Tuning a nanobody against a clostridial glutaredoxin domain

The target is a glutaredoxin domain-containing protein from Clostridia, and the sequence used here may be just one domain of it.

Target sequence: MDLINKFLGQEINITIYTSDTCTDCQAAKRFFSERGIDVNYKNIAEEKNREELKNKHGRMAVPTIIIGDKAILGFVDNKAQIIKLLRL

The site takes in the target's S19–C22 loop and the helical T23 and D24 that follow it, along with loop residues I44, A45, R59–P63, V76 and D77. A helix contributes E47, R50, E51 and K54.

The binder is a 124-residue nanobody (VHH) that starts without a reliably modelled pose.

Starting sequence: QVQLVESGGGLVQAGGSLRLSCAASERTLSDYNVGWFRQAPGKEREFVAAIFRGDDITDYADSVKGRFTISRDNNKNTISLQMNSLKPEDTAVYYCAAQSGRYYWWDVGGFDHWGQGTQVTVSS

Predicted complex (target, then binder):
Amino acid sequence: MDLINKFLGQEINITIYTSDTCTDCQAAKRFFSERGIDVNYKNIAEEKNREELKNKHGRMAVPTIIIGDKAILGFVDNKAQIIKLLRL
Amino acid sequence: QVQLVESGGGLVQAGGSLRLSCAASERTLSDYNVGWFRQAPGKEREFVAAIFRGDDITDYADSVKGRFTISRDNNKNTISLQMNSLKPEDTAVYYCAAQSGRYYWWDVGGFDHWGQGTQVTVSS
């Protein structure tokens, strides 16, 4: 499913690899939900999502936040960068 | 904080097995992602295996898949690494490590608590 967001006239797809026990992942979910931003969440409890994460991004890490073609590791420490990328 | 102690290392012939154990004395390991890393002489410390807290998701380095198994025993507050079909290239100091941060990843920089290491030597 491709979820499309528009930010200053640009369409941006957001994908986040998550796990249920990851508190930084929950902070990311809350941030995007509060702002009505659609995100494609991929839970690494599913093997296909773990393999995809390793194959595409070279490491098992959560949250891994994909904004367009940019990969960002971690949410809270990178919140300012994420805000800037999304022009929020 | 958590203090980690590895045990179970030793000398074994190629093709043999060893079981490593990682114990914590002050904190329950069920609250941590726990990993095993190893360092051979003259090499950098490398990822071997990890187990996620809560849901016990596991991951392995390609070089050990199918031979090594990581497991968690919450009753004993330990993490074990069963090492089968050992090869001389598995010779290293093995370290247990725990990860307590808000987000998780499986390299040396992602782990903030480390044991002292246990030597595994595999003779040919």

Numbering runs sequentially along each chain and follows no antibody scheme. Substitutions are always in the nanobody, and each variant is built on and compared with the baseline, the best design so far. The structures and all effects on binding are computational judgments of a predicted interface, not measurements.

1. R102Q in CDR3 leaves predicted binding about the same. Neither the arginine nor the glutamine version settles into a dependable pose, so there are no contacts to compare and little to learn about this position. The starting design remains the baseline.

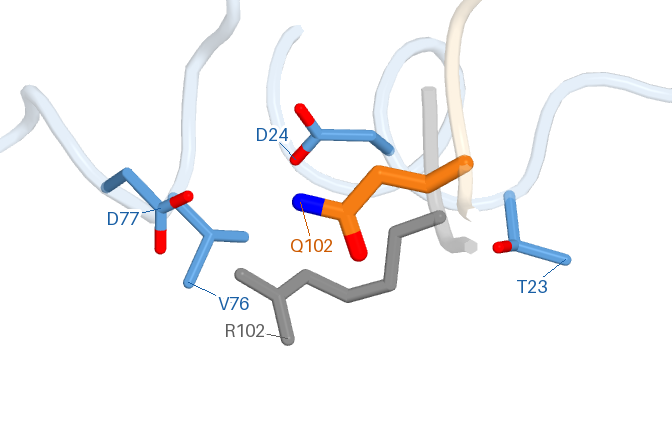
R102Q near target T23, D24, V76 and D77, with the old side chain in gray, the new one in orange and target residues in blue. Only one of the repeated predictions is pictured each time, with dashes for its possible hydrogen bonds; the text counts only contacts that most of the models share.

2. Y103R, next door in CDR3, is predicted to be harmless but no help. Trading an aromatic ring for a positive charge still leaves the nanobody without a clear placement, and the substitution is dropped.

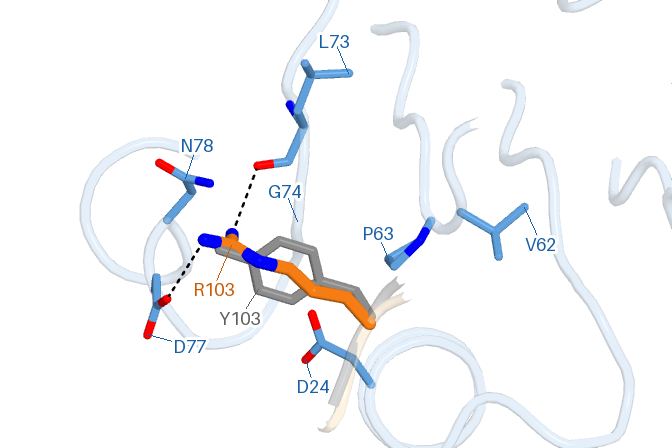
Y103R with target residues including D24, V62, P63 and D77.

3. With F52I and D55E together in CDR2, predicted binding is stronger. A defined pose now appears. The nanobody's E55 lies against target D20 and T21, hydrogen bonding to their backbone and to the T21 side chain despite the nearby negative charge of D20. Its I52 only grazes target T21 and I44. The glutamate's extra reach is a plausible cause, but this variant cannot separate the two substitutions. Both enter the baseline.

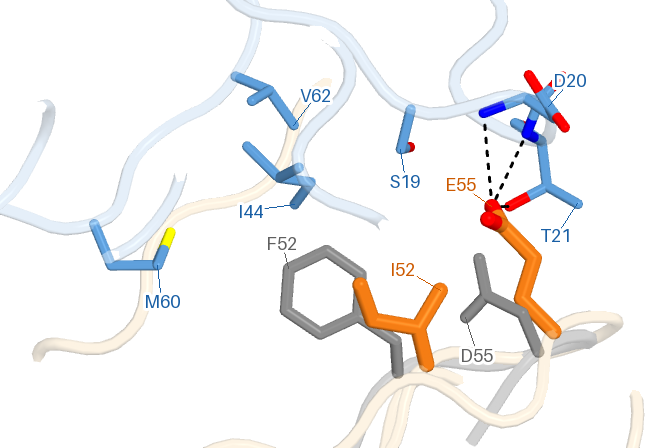
F52I and D55E with target S19, D20, T21, I44, M60 and V62.

4. I57W in CDR2 raises predicted affinity. Tryptophan rests on the same target residues as isoleucine did, I44, A45 and R50, but its broad ring probably covers them better. Elsewhere, nanobody D59 gains a salt bridge to target R50 and nanobody W106 reaches target I44, while nanobody W105 leaves target L73. The baseline now includes W57.

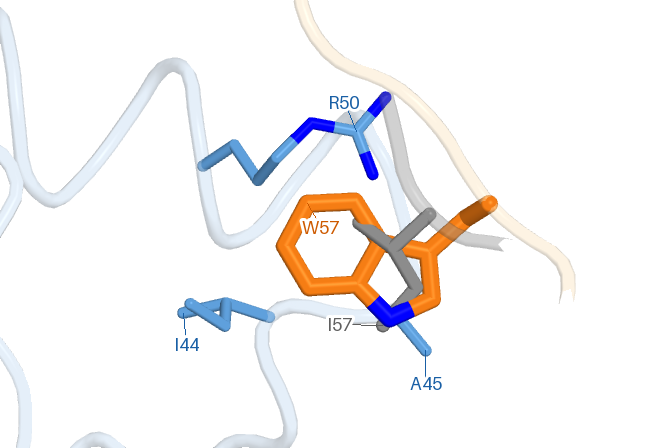
I57W with target I44, A45 and R50.

5. E55N makes predicted binding much weaker. In the baseline, the glutamate hydrogen bonds to target S19 and T21 and to the backbone of D20 and T21. With the shorter, neutral asparagine, no trustworthy pose remains, which suggests that this grip helps position the whole nanobody. E55 stays.

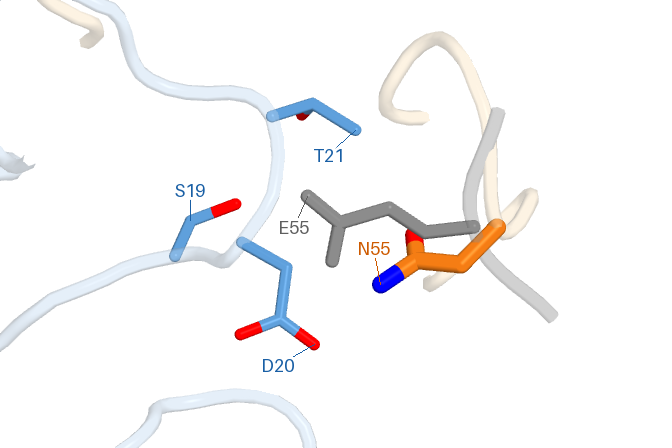
E55N with target S19, D20 and T21.

6. W105D in CDR3 is expected to help a great deal. The tryptophan lay against target R59 and A61. Aspartate keeps the A61 contact and forms a salt bridge with that arginine, while nanobody W57 extends its packing to target M60. A complementary charge seems to suit this spot better than a bulky ring does. D105 is carried forward.

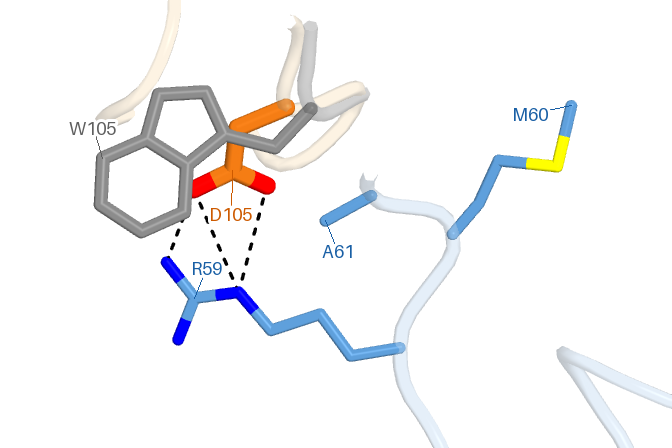
W105D with target R59, M60 and A61.

7. Predicted affinity falls with D105N. Asparagine is nearly the same shape and still touches target A61, but the salt bridge to target R59 is gone, and a new contact between nanobody D59 and target M60 does not compensate. This points to the charge, beyond small size alone, as the value of D105, which is kept.

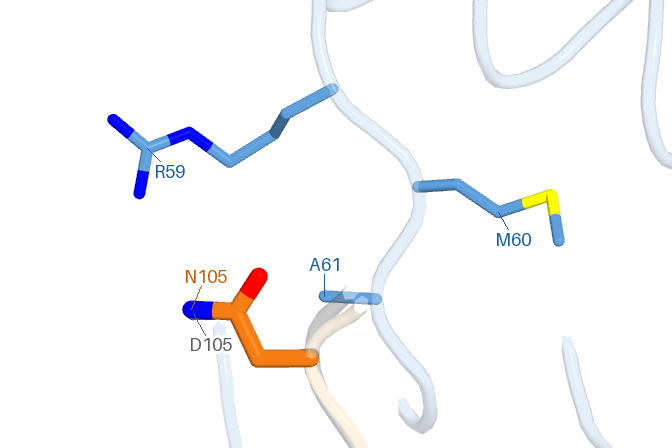
D105N with target R59, M60 and A61.

8. D59Y in CDR2 leaves predicted affinity essentially unchanged. The aspartate's salt bridges to target R50 and K54 give way to tyrosine packing on R50 and M60. Nanobody W57 also loses its contact with target M60, and nanobody R102 its packing on target D24. Either the new packing offsets these losses or they matter little. The baseline keeps its aspartate.

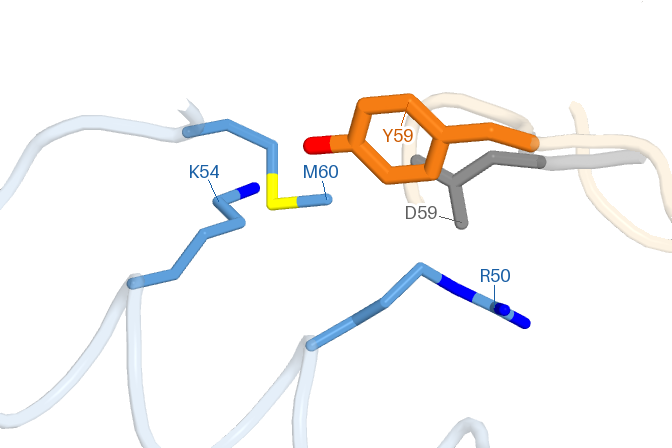
D59Y with target R50, K54 and M60.

9. D107T in CDR3 is predicted to be harmful. The aspartate only brushes target R59 and M60, whereas threonine packs against M60, as does the nanobody's framework residue F47. However, nanobody D105 loses its salt bridge to target R59, W57 comes off target M60, and W106 comes off target V62. The cost looks indirect, perhaps because D107 helps hold CDR3 in shape. It stays.

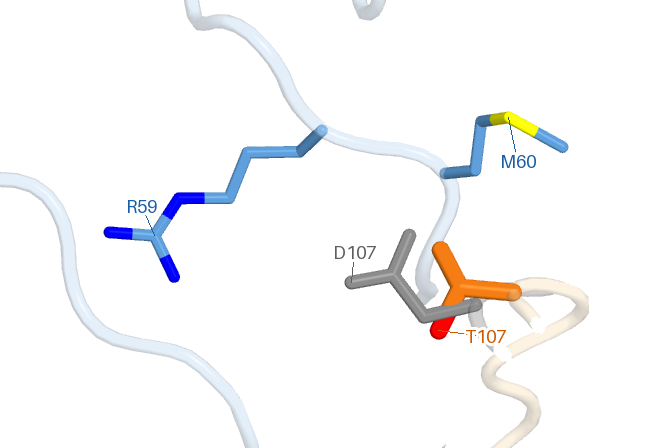
D107T with target R59 and M60.

10. Combining W57T and R102Y makes predicted binding far weaker. The baseline's W57 covers target I44, A45, R50 and M60, while its R102 forms salt bridges with target D24 and D77 and packs on V76. Threonine is much smaller, tyrosine has no positive charge, and the variant has no reliable pose. The loss cannot be divided between them, and neither is kept.

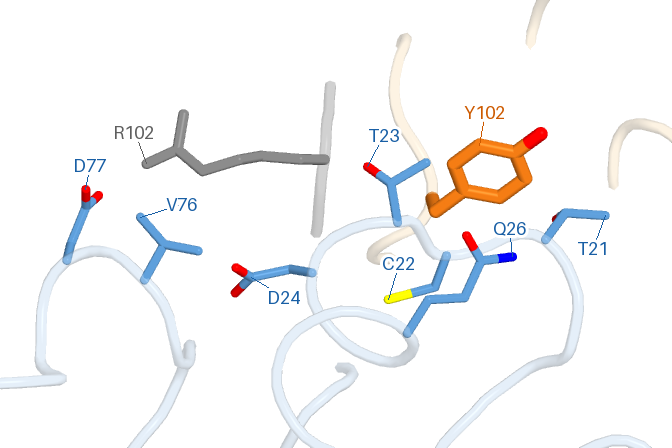
R102Y, with the variant laid onto the earlier design's pose, near target residues including T23, D24, V76 and D77.

11. W57I alone sends predicted affinity sharply down. Isoleucine holds on to target A45 but loses I44, R50 and M60. CDR3 shifts too: nanobody W106 leaves target I44 and A61, and Y104 stops packing on target T21, though it gains a hydrogen bond to the C22 backbone. Being hydrophobic is apparently not enough here, and the large ring may also support CDR3. W57 is retained.

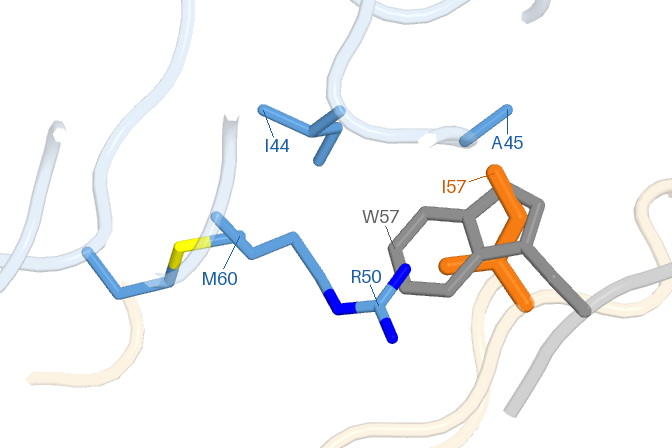
W57I with target I44, A45, R50 and M60.

12. E55D is expected to hurt badly. Aspartate has the same charge but is one methylene shorter, and it makes no lasting contact where glutamate bonded to target S19, D20 and T21. Nanobody Y104 picks up target S19, while W106 loses target A61. Since I52 is still present, this shows that glutamate matters in its own right, most likely for its reach. The baseline stands.

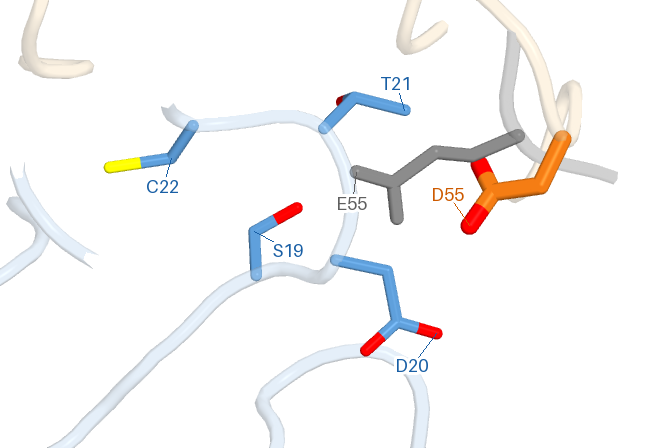
E55D with target S19, D20, T21 and C22.

13. For W57I paired with Y104D, predicted binding is much weaker. Isoleucine again touches only target A45. Aspartate at 104 keeps the backbone hydrogen bond and packing with target V62, but loses the tyrosine's hydrogen bonds to T21 and its packing on T21 and C22. Nanobody E55 and R102 also give up hydrogen bonds to target S19 and T23, respectively. W57I is very costly alone, so the share due to Y104D is unclear. Both are discarded.

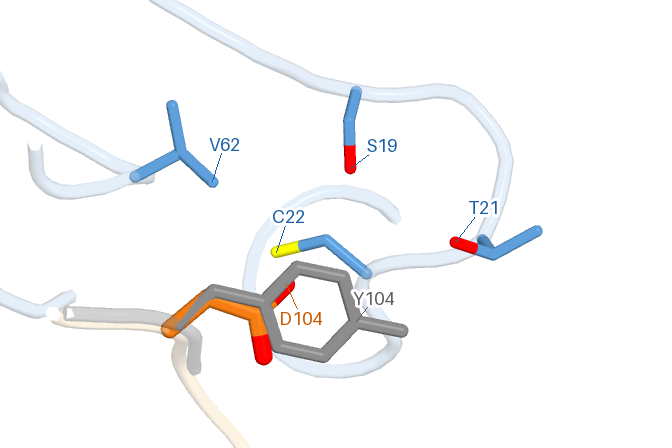
Y104D with target S19, T21, C22 and V62.

14. W57I plus R102S is predicted to be very harmful. Isoleucine reaches target I44 and A45 but misses R50 and M60. Serine preserves the backbone hydrogen bonds to target T23 and D24 while losing the salt bridges to D24 and D77 and the packing on D24 and V76. Nanobody Y104 and W106 shift as they did with W57I alone, which could account for much of the drop. Neither substitution is adopted.

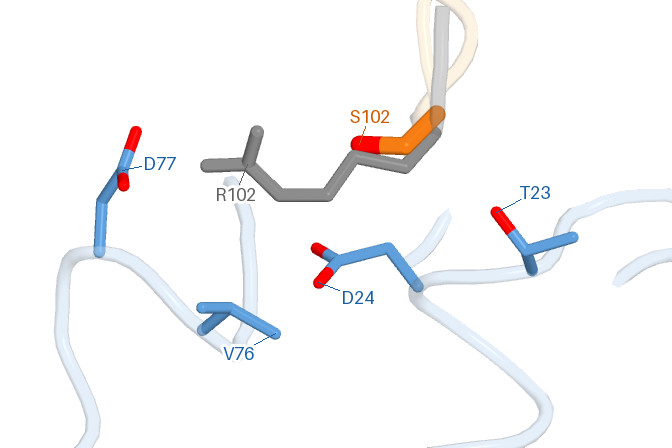
R102S with target T23, D24, V76 and D77.

15. Y104D with W106S, both in CDR3, causes a steep fall in predicted affinity. In the baseline, Y104 sits on target T21, C22 and V62, and W106 on target I44, M60, A61 and V62. With small polar side chains in both places, no convincing pose is found. The rings probably form a nonpolar core for the interface, though their separate roles are not resolved here. Both remain in the baseline.

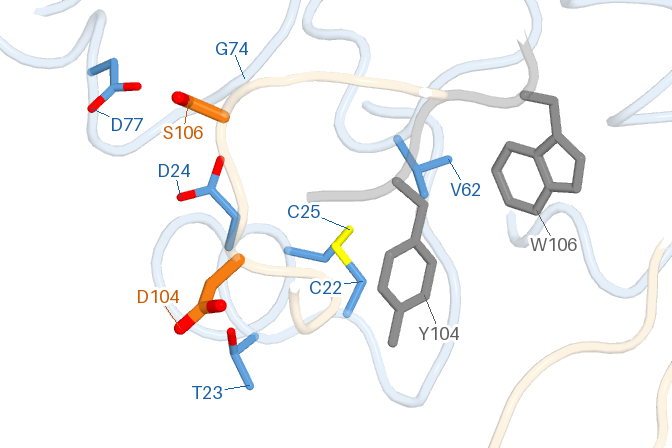
Y104D and W106S, with the variant laid onto the earlier design's pose, near target residues including C22, T23, D24 and V62.

16. E55H weakens predicted binding. Histidine can form hydrogen bonds, yet it finds no stable contact with the target's S19–T21 loop. Nanobody R53 trades its backbone hydrogen bond to target T21 for packing, and Y104 touches target S19. The ring presumably cannot put an acceptor where the flexible glutamate does, so E55 is kept.

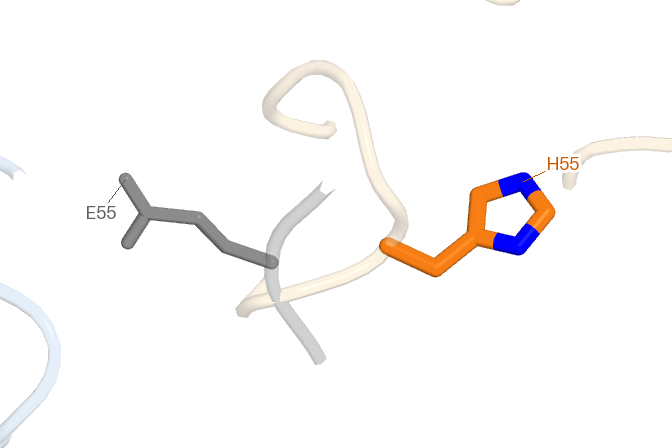
E55H, with the old binder laid onto the new pose and no target residue close enough to be drawn.

17. R102S by itself is expected to hurt. The backbone hydrogen bonds to target T23 and D24 survive, but the salt bridges to D24 and D77 and the packing on D24 and V76 do not. Nanobody W57 also slips off target M60, and W106 off target A61 and V62. A long, positive side chain appears to suit this acidic patch, something the first variant could not reveal without a pose. R102 stays.

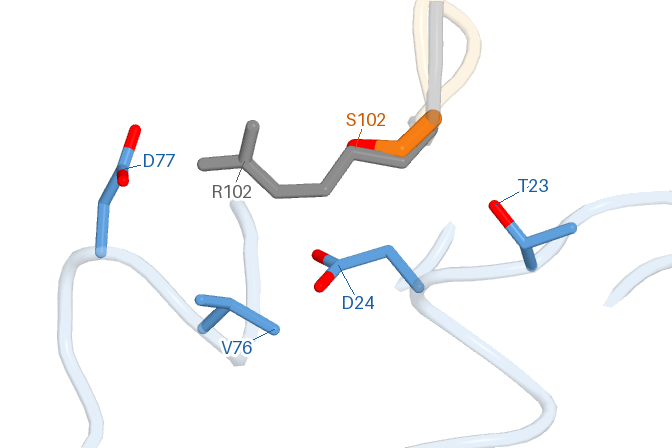
R102S with target T23, D24, V76 and D77.

18. With E55Y, predicted affinity falls a long way. Tyrosine merely skims target D20 and replaces none of the glutamate's hydrogen bonds. Nanobody R53 again swaps its hydrogen bond to target T21 for packing, and nanobody D59 stops packing on target R50. Length alone evidently does not suffice, and the fit probably needs a carboxylate at the right distance. The variant is set aside.

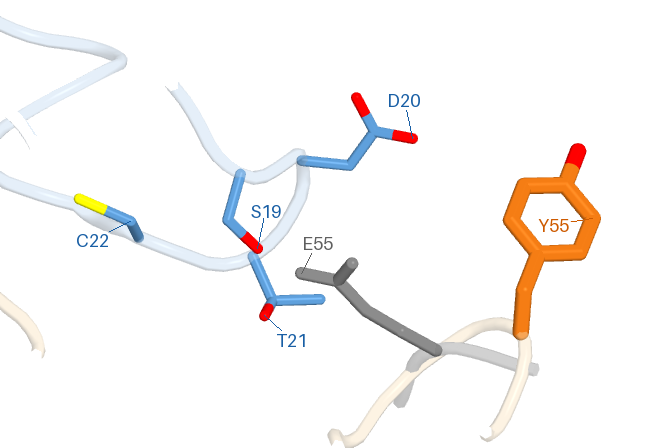
E55Y with target S19, D20, T21 and C22.

19. Y104F gives weaker predicted binding. Phenylalanine keeps the packing on target T21, C22 and V62 and the backbone hydrogen bond to V62, but the hydrogen bonds to T21 disappear, and nanobody W57 loses target M60. Because only a hydroxyl has been removed, its bonding to T21 is the likeliest explanation. Y104 is retained.

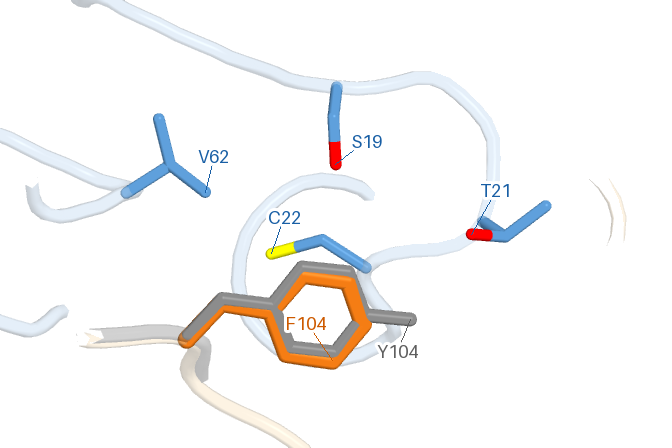
Y104F with target S19, T21, C22 and V62.

The best design overall is variant 6, which carries F52I, D55E, I57W and W105D. Its interface is modelled with confidence, and its predicted binding is far stronger than that of the starting design.

Final sequence: QVQLVESGGGLVQAGGSLRLSCAASERTLSDYNVGWFRQAPGKEREFVAAIIRGEDWTDYADSVKGRFTISRDNNKNTISLQMNSLKPEDTAVYYCAAQSGRYYDWDVGGFDHWGQGTQVTVSS

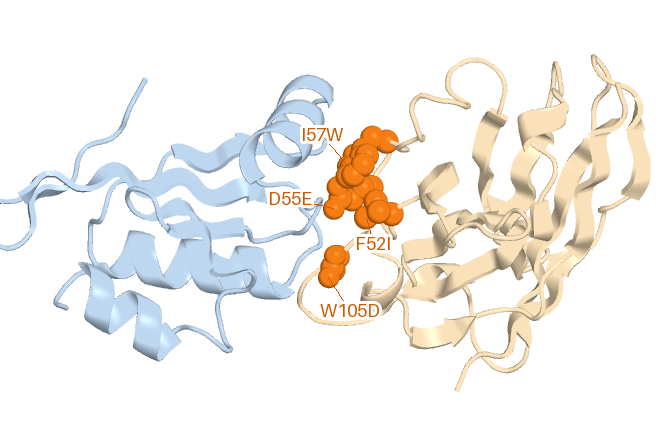
The whole final complex, with the target in pale blue, the binder in pale orange and side chains that differ from the start as orange spheres.

For this target, the predictions favor a nonpolar center flanked by well-placed polar groups. In CDR2, they favor glutamate at 55 to hydrogen bond with the target's S19–T21 loop, and tryptophan at 57 to cover target I44, A45, R50 and M60. In CDR3, they favor arginine at 102 for target D24 and D77, tyrosine at 104 with its hydroxyl for target T21, and aspartate at 105 for target R59. Nanobody W106 packs on target I44 and M60–V62 and looks worth keeping, although it is never changed alone. Nanobody position 59 accepts either aspartate or tyrosine, while the contributions of I52 and of the framework salt bridge from K65 to target E47 are untested on their own.

The predictions argue against shorter or ring-shaped side chains at nanobody position 55, a smaller one at 57, and removing the charge at 102 or 105. They also counsel caution with nanobody D107, which hardly contacts the target but whose replacement disturbs neighbors that do.